Interviewer: The target is colipase-like protein 2 from placental mammals, and its site is mostly loops with a few strand residues.

Target sequence: MATTFALLVGVLLHCWGAHSLHTKNDRDRCFHHSECRSDCCLMDLDVGGAFCAPKGRITMACLPQTKGATNIICPCRIGLTCTSKDQMCPRRCHMI

Starting minibinder, 83 residues: NSHHHHLTSAERWILRLINRILRFVKRKIKKEKKPKLKKQYEKVYKELEDLKKKIEKGEFENSDESENKLKDILNKLDDVMHQ

Backbone model:
């Protein structure tokens, strides 16, 4: 009884947390990537806050992935890789 | 200057980004009242300036090196902002 009840409560709390993740729309205020439907919380370098933003589409400029709660540049969408054609051009999102 | 490093497209792009980040960090330094945090922002600012100067002088053999160094500095900046 007590052991089964504790496991059920633990599962419910875990699922409730997952339901609150990835719910914010683009331009919504965020503090961590996990809040955003896009999975990217982007720092606005001019305003000084962070807002949900779309991940990089094919041909968009990009950087190697950083760690942390927010990005300066959103990473490439799934299925893309951040590479350059040569050392003279910026890295861009390309098909894998 | 009899020899001037001609910036590549990659170098121009990363320098524009670094300049935007430098302006952002400078505002954080001006607004920060806690001395320990202010010093941490100043250290990040100095590292970004040093990276910028190296890129402008053509001291990196490829853009991967400068981009990886920027990534490392950005990780430090994130740590300072989220203390």
């Amino acid at each position: 009884m007590a052991t089964t009840f504790a496991l059920l409560v633990g599962v419910l709390l875990h699922c409730w947390g997952a339901h609150s993740l990835h719910t914010k729309n683009d331009r919504d205020r965020c503090f961590h990537h996990s809040e955003c439907r896009s999975d990217c919380c982007l720092m606005d370098l001019d305003v000084g806050g962070a807002f949900c933003a779309p991940k990089g589409r094919i041909t968009m400029a990009c950087l190697p992935q950083t760690k942390g709660a927010t990005n300066i540049i959103c990473p490439c969408r799934i299925g893309l890789t951040c590479t350059s054609k040569d050392q003279m051009c910026p890295r861009r999102c390309h098909m894998i | 200057n009899s020899h001037h490093h001609h910036l590549t497209s990659a170098e121009r792009w990363i320098l524009r980004l670094i300049n935007r980040i430098l302006r952002f960090v400078k505002r954080k330094i001006k607004k920060e009242k806690k001395p320990k945090l202010k010093k941490q922002y100043e250290k990040v600012y100095k590292e970004l300036e040093d990276l910028k100067k190296k890129i402008e002088k053509g001291e990196f053999e490829n853009s991967d090196e400068s981009e990886n160094k920027l990534k490392d500095i950005l990780n430090k900046l994130d740590d300072v902002m989220h203390q």

How do they meet?

Designer: Mainly through binder helices 1 and 3, which face target F31, M43–G49, A61–I73 and S84–R91. All structures and binding effects here are computational predictions, not measurements. Each variant is compared with the baseline, the best design so far.

Interviewer: Binder N62 touches target Q87, while E67 contacts target L63 and P64 and salt-bridges R91. Is N62->E/E67->R enhancing, neutral or detrimental?

Designer: Predicted neutral, so the baseline stays. The arginine puts a like charge near target R91, suggesting this salt bridge is dispensable here.

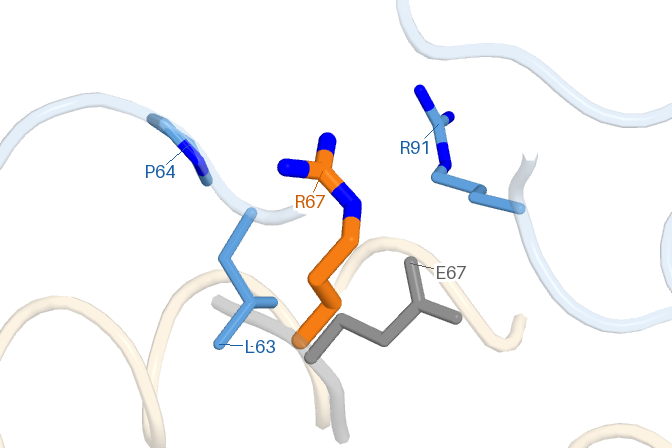
E67->R near target L63, P64 and R91, with the old side chain gray, the new orange and target residues blue. The close-ups each come from a single predicted structure, whose polar contacts are dashed; the text follows the consensus of the predictions, so the two can differ.

Interviewer: Binder F24 rests on target M43 and L45, and K71 on target P64–T66. Does F24->I/K71->G bind more poorly, as my colleague thinks?

Designer: Yes, in the prediction. Isoleucine loses target M43 and glycine only grazes target T66, so reduced packing is a likely cause.

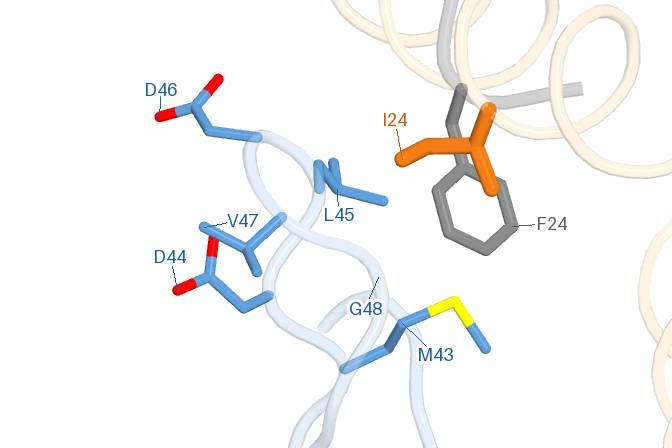
F24->I beside target M43–G48.

Interviewer: In helix 1, R20 contacts target L45 and I21 target I72. Does R20->P/I21->N/E67->Q, which also removes E67's charge, outperform the baseline?

Designer: No, it is predicted to underperform badly. No reliable bound arrangement emerges. Proline may disrupt the helix, and asparagine poorly suits a hydrophobic contact.

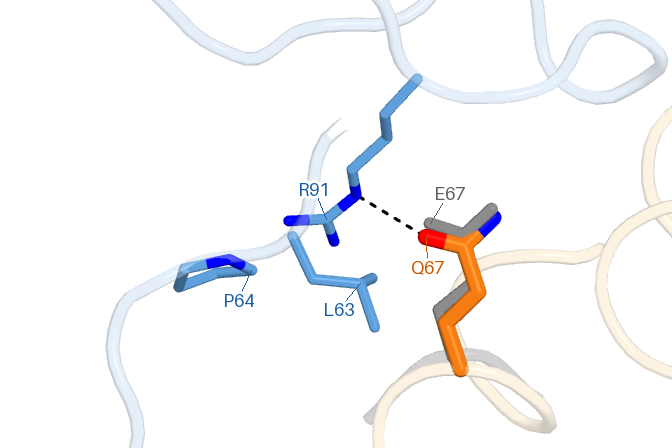
E67->Q beside target L63, P64 and R91.

Interviewer: Binder W13 lies against target A61, L63, I73 and P90. Say we introduce W13->S/I21->Y/N62->T, also altering the contacts with target I72 and Q87. Gain, loss or no real change?

Designer: A large predicted loss. The binder's placement becomes uncertain, plausibly because serine cannot cover tryptophan's broad patch, though the other substitutions may contribute.

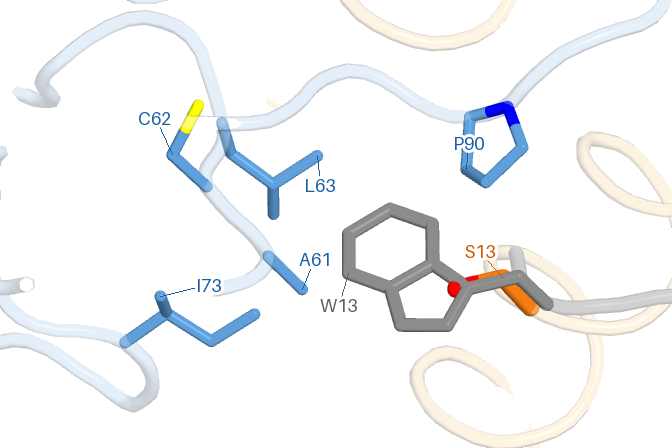
W13->S among target A61, L63, I73 and P90.

Interviewer: Binder L17 touches target L63. After L17->M/F24->N/E67->L, which also replaces the ring on target L45 and a salt bridge to R91, is binding more or less avid?

Designer: Far less, as modelled. Without a dependable complex, I can only suspect the combined loss of aromatic packing and charge pairing.

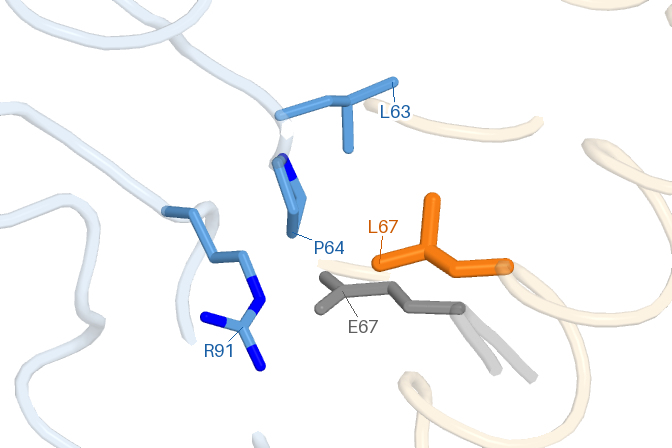
E67->L near target L63, P64 and R91.

Interviewer: Binder A10 hydrogen-bonds to target M88, backbone to backbone, and touches C89 and P90. K71 lies along target P64–T66, and H82 skims target A69 and T70. How would you classify A10->L/K71->S/H82->S?

Designer: Neutral in predicted affinity, so it is not kept. Leucine preserves alanine's contacts, and S71 trades packing for a hydrogen bond to target P64's backbone.

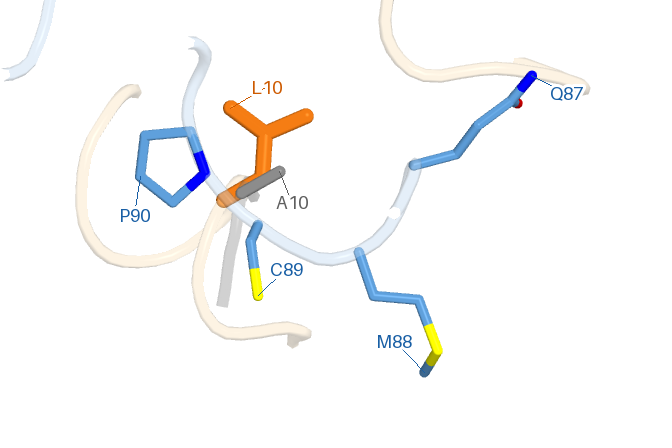
A10->L beside target Q87–P90.

Interviewer: Binder N75 hydrogen-bonds to target K67's backbone. My colleague expects weaker binding from N62->D/K71->V/N75->D, which also changes the partners of target Q87 and P64–T66. Do you agree?

Designer: No, predicted binding is stronger, and this becomes the baseline. D62 retains target Q87, V71 contacts target P64 and T66, and D75 keeps its hydrogen bond while settling against target T66 and K67. More negative charge may suit target K67 and R91, but no substitution is isolated.

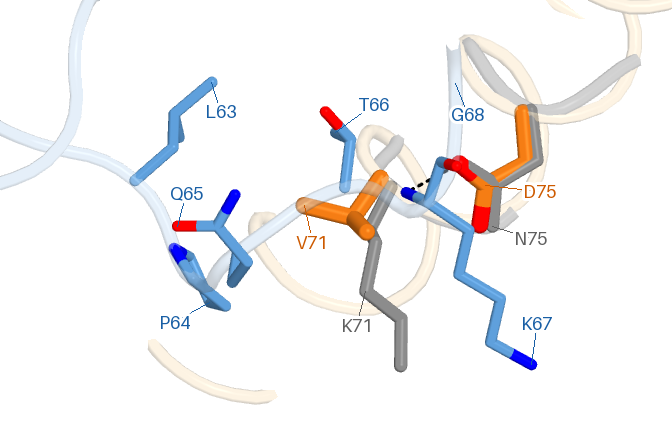
K71->V/N75->D along target L63–G68.

Interviewer: In the binder's opening loop, L7 has no consistent partner and T8 touches target M88; I21 meets target I72. Does L7->P/T8->N/I21->M beat the new baseline?

Designer: No, it is expected to underperform. N8 retains target M88, but methionine leaves target I72 and binder S9 loses its backbone bond to target M88. Either loss could matter.

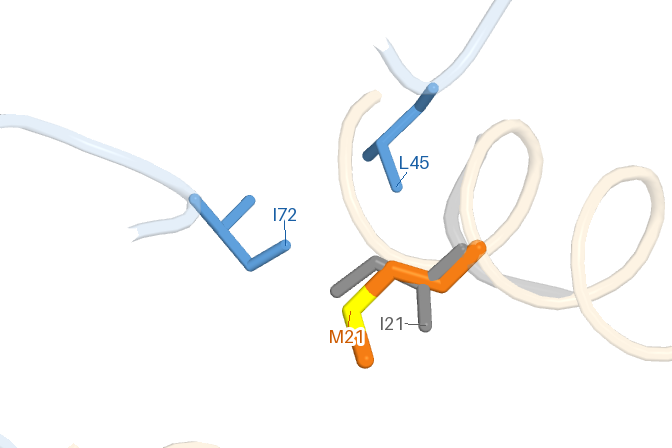
I21->M near target L45 and I72.

Interviewer: Suppose we make W13->F/D62->S, changing the tryptophan on the hydrophobic patch and the loop aspartate on target Q87. Gain, loss or neither?

Designer: A computed loss. Serine keeps its contact, but the smaller ring misses target L63, and binder S9's backbone bond disappears. The patch may need tryptophan's breadth.

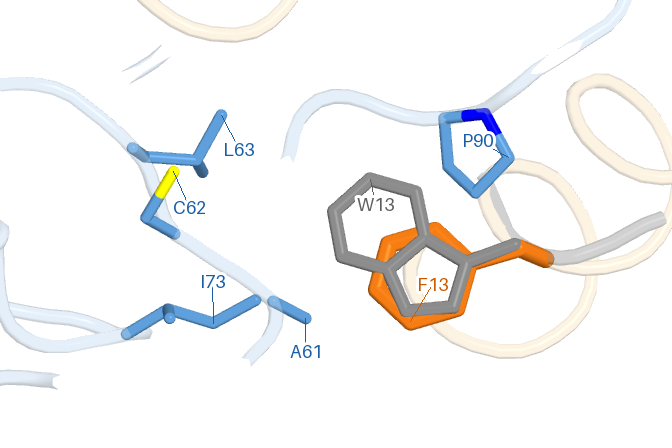
W13->F among target A61, L63, I73 and P90.

Interviewer: T8 contacts target M88, F24 target M43 and L45, and E67 target L63 and R91. Does T8->K/F24->Q/E67->R bind more or less avidly?

Designer: Much less, by prediction, with no trustworthy placement. Since E67->R is tolerated alongside N62->E, suspicion falls on polar Q24 or the accumulated positive charge.

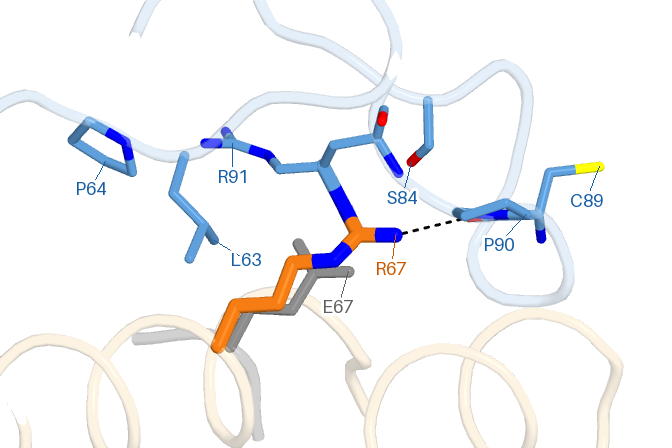
E67->R near target L63, P64, P90 and R91.

Interviewer: D64 salt-bridges target R91, V71 contacts target P64 and T66, and T8 meets target M88. Is T8->N/D64->S/V71->L enhancing, neutral or detrimental?

Designer: Detrimental to predicted affinity. Serine hardly reaches target R91, while leucine shifts from target T66 toward L63. The missing salt bridge or shifted packing could explain it.

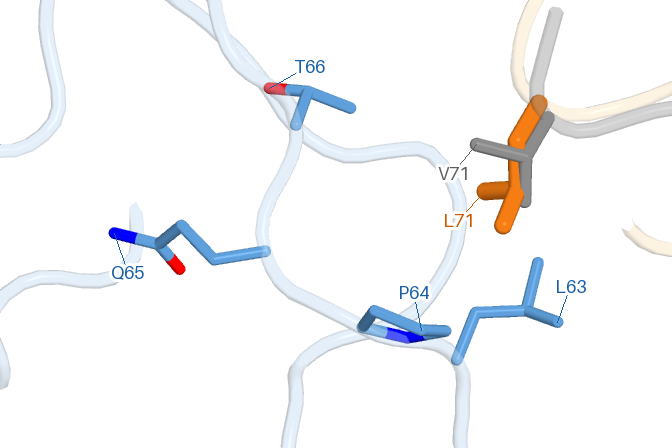
V71->L beside target L63–T66.

Interviewer: Binder A10 and S63 hydrogen-bond to the backbones of target M88 and Q87, respectively. Is A10->I/S63->Y weaker, as my colleague suspects?

Designer: Yes, far weaker as modelled. Both bonds vanish, along with binder S9's. Leucine is tolerated at position 10, so isoleucine's branching near the backbone or tyrosine's bulk may be responsible.

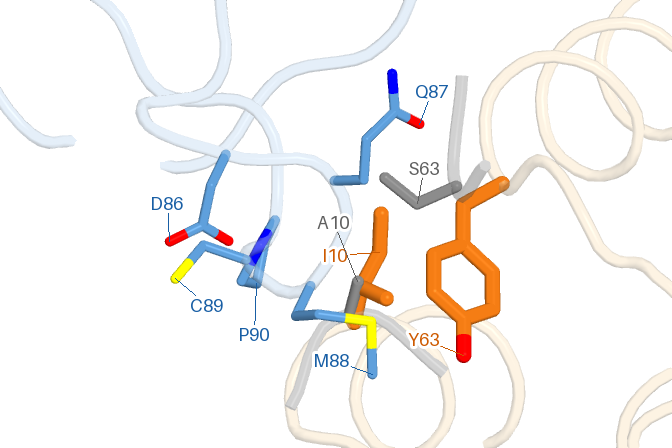
A10->I/S63->Y around target D86–P90.

Interviewer: Binder M81 rests on target M43, and W13 on the patch around target L63. Does W13->F/M81->R outperform the baseline?

Designer: No, its predicted binding falls far short. Phenylalanine again misses target L63. Arginine retains target M43 and bonds to G48's backbone, so the contacts do not explain the size of the drop.

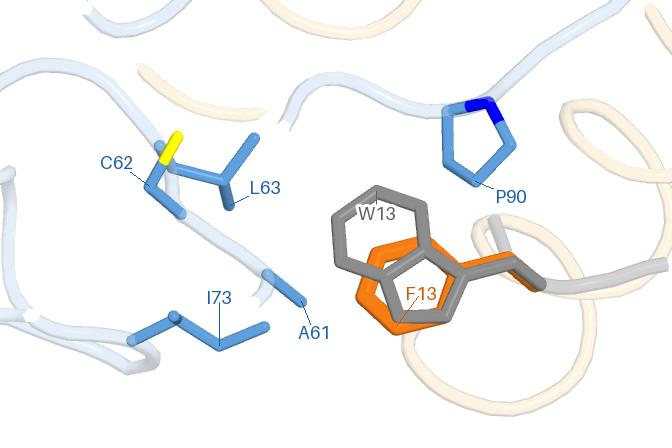
W13->F beside target A61, L63, I73 and P90.

Interviewer: S9 bonds through its backbone to target M88, and L74 in helix 3 touches target I72. With S9->A/L74->K, is there a gain, a loss or no real change?

Designer: A predicted gain, and both substitutions join the baseline. Alanine keeps the backbone bond. Lysine lies against target M43, T66 and I72, hydrogen-bonding to T66 and the backbones of K67 and T70. Its long hydrocarbon stem and polar tip probably suit this mixed surface, though alanine may also help.

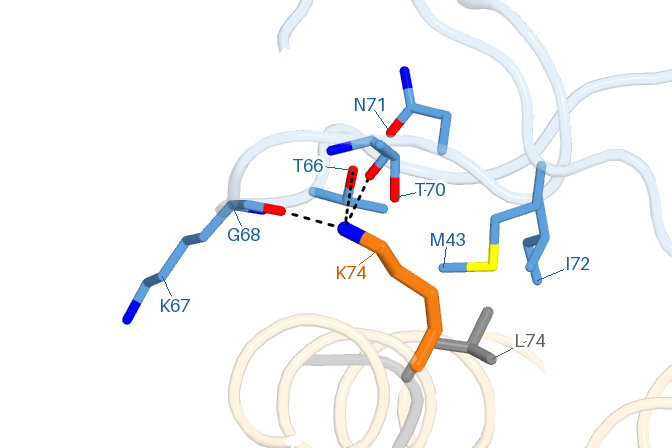
L74->K among target M43 and T66–I72.

Interviewer: R20 now contacts target L45 and salt-bridges D46, R27 bonds to both their backbones, and K74 holds the target's T66–T70 loop. Is R20->Y/R27->I/K74->L more or less avid?

Designer: Far less, the prediction says. Tyrosine bonds to those backbones but cannot form the salt bridge, I27 disengages, and L74 keeps only target I72. Lost polar contacts at both sites probably add up.

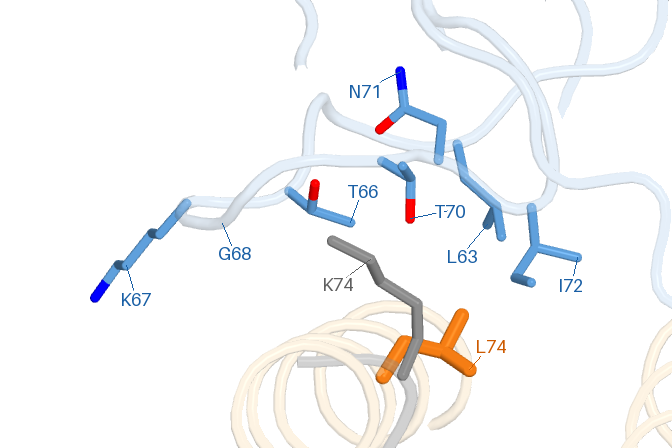
K74->L near target L63 and T66–I72.

Interviewer: Binder D78 touches target G68 and hydrogen-bonds to A69 and T70, while S63 bonds to target Q87. How do you classify S63->N/D78->L?

Designer: Strongly detrimental to computed affinity. Asparagine still bonds to target Q87, but leucine abandons the loop for target M43, making aspartate's lost hydrogen bonds the likelier cause.

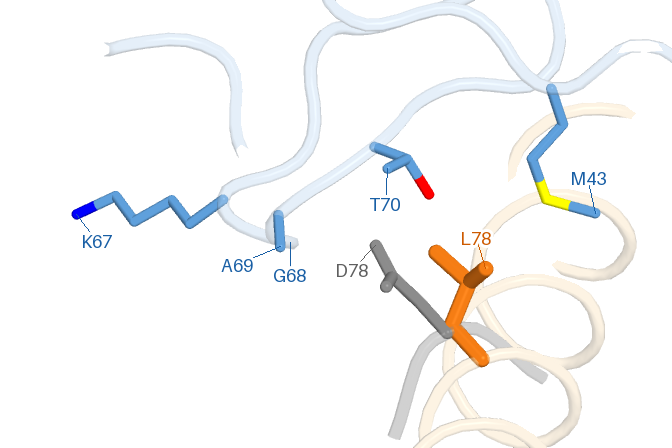
D78->L near target M43 and K67–T70.

Interviewer: Which design is best overall?

Designer: The one carrying S9->A/N62->D/K71->V/L74->K/N75->D. It is predicted to bind far better than the start, with a confidently modelled interface.

Final sequence: NSHHHHLTAAERWILRLINRILRFVKRKIKKEKKPKLKKQYEKVYKELEDLKKKIEKGEFEDSDESENKLVDIKDKLDDVMHQ

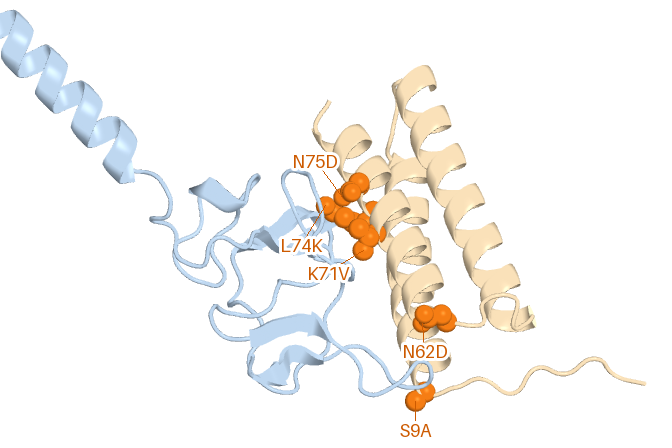
The final complex, with the target pale blue, the binder pale orange and substituted side chains as orange spheres.

Interviewer: What does this target want from a binder?

Designer: The predictions favor hydrophobic coverage from helix 1: tryptophan at 13 over target A61, L63 and P90, isoleucine at 21 against target L45 and I72, and phenylalanine at 24 over target M43 and L45. They also favor backbone bonds from positions 9 and 10 to target M88, and arginines at 20 and 27 near target D46.

On helix 3, they favor lysine at 74 and aspartates at 75 and 78 bonding to the target's T66–T70 loop, compact valine at 71, small serine at 63, and aspartate at 64 facing target R91.

They disfavor shrinking the aromatics, placing proline or polar residues in helix 1's hydrophobic face, crowding target Q87 and M88, and putting leucine at 74 or 78. Because the substitutions come in groups, each preference remains an inference.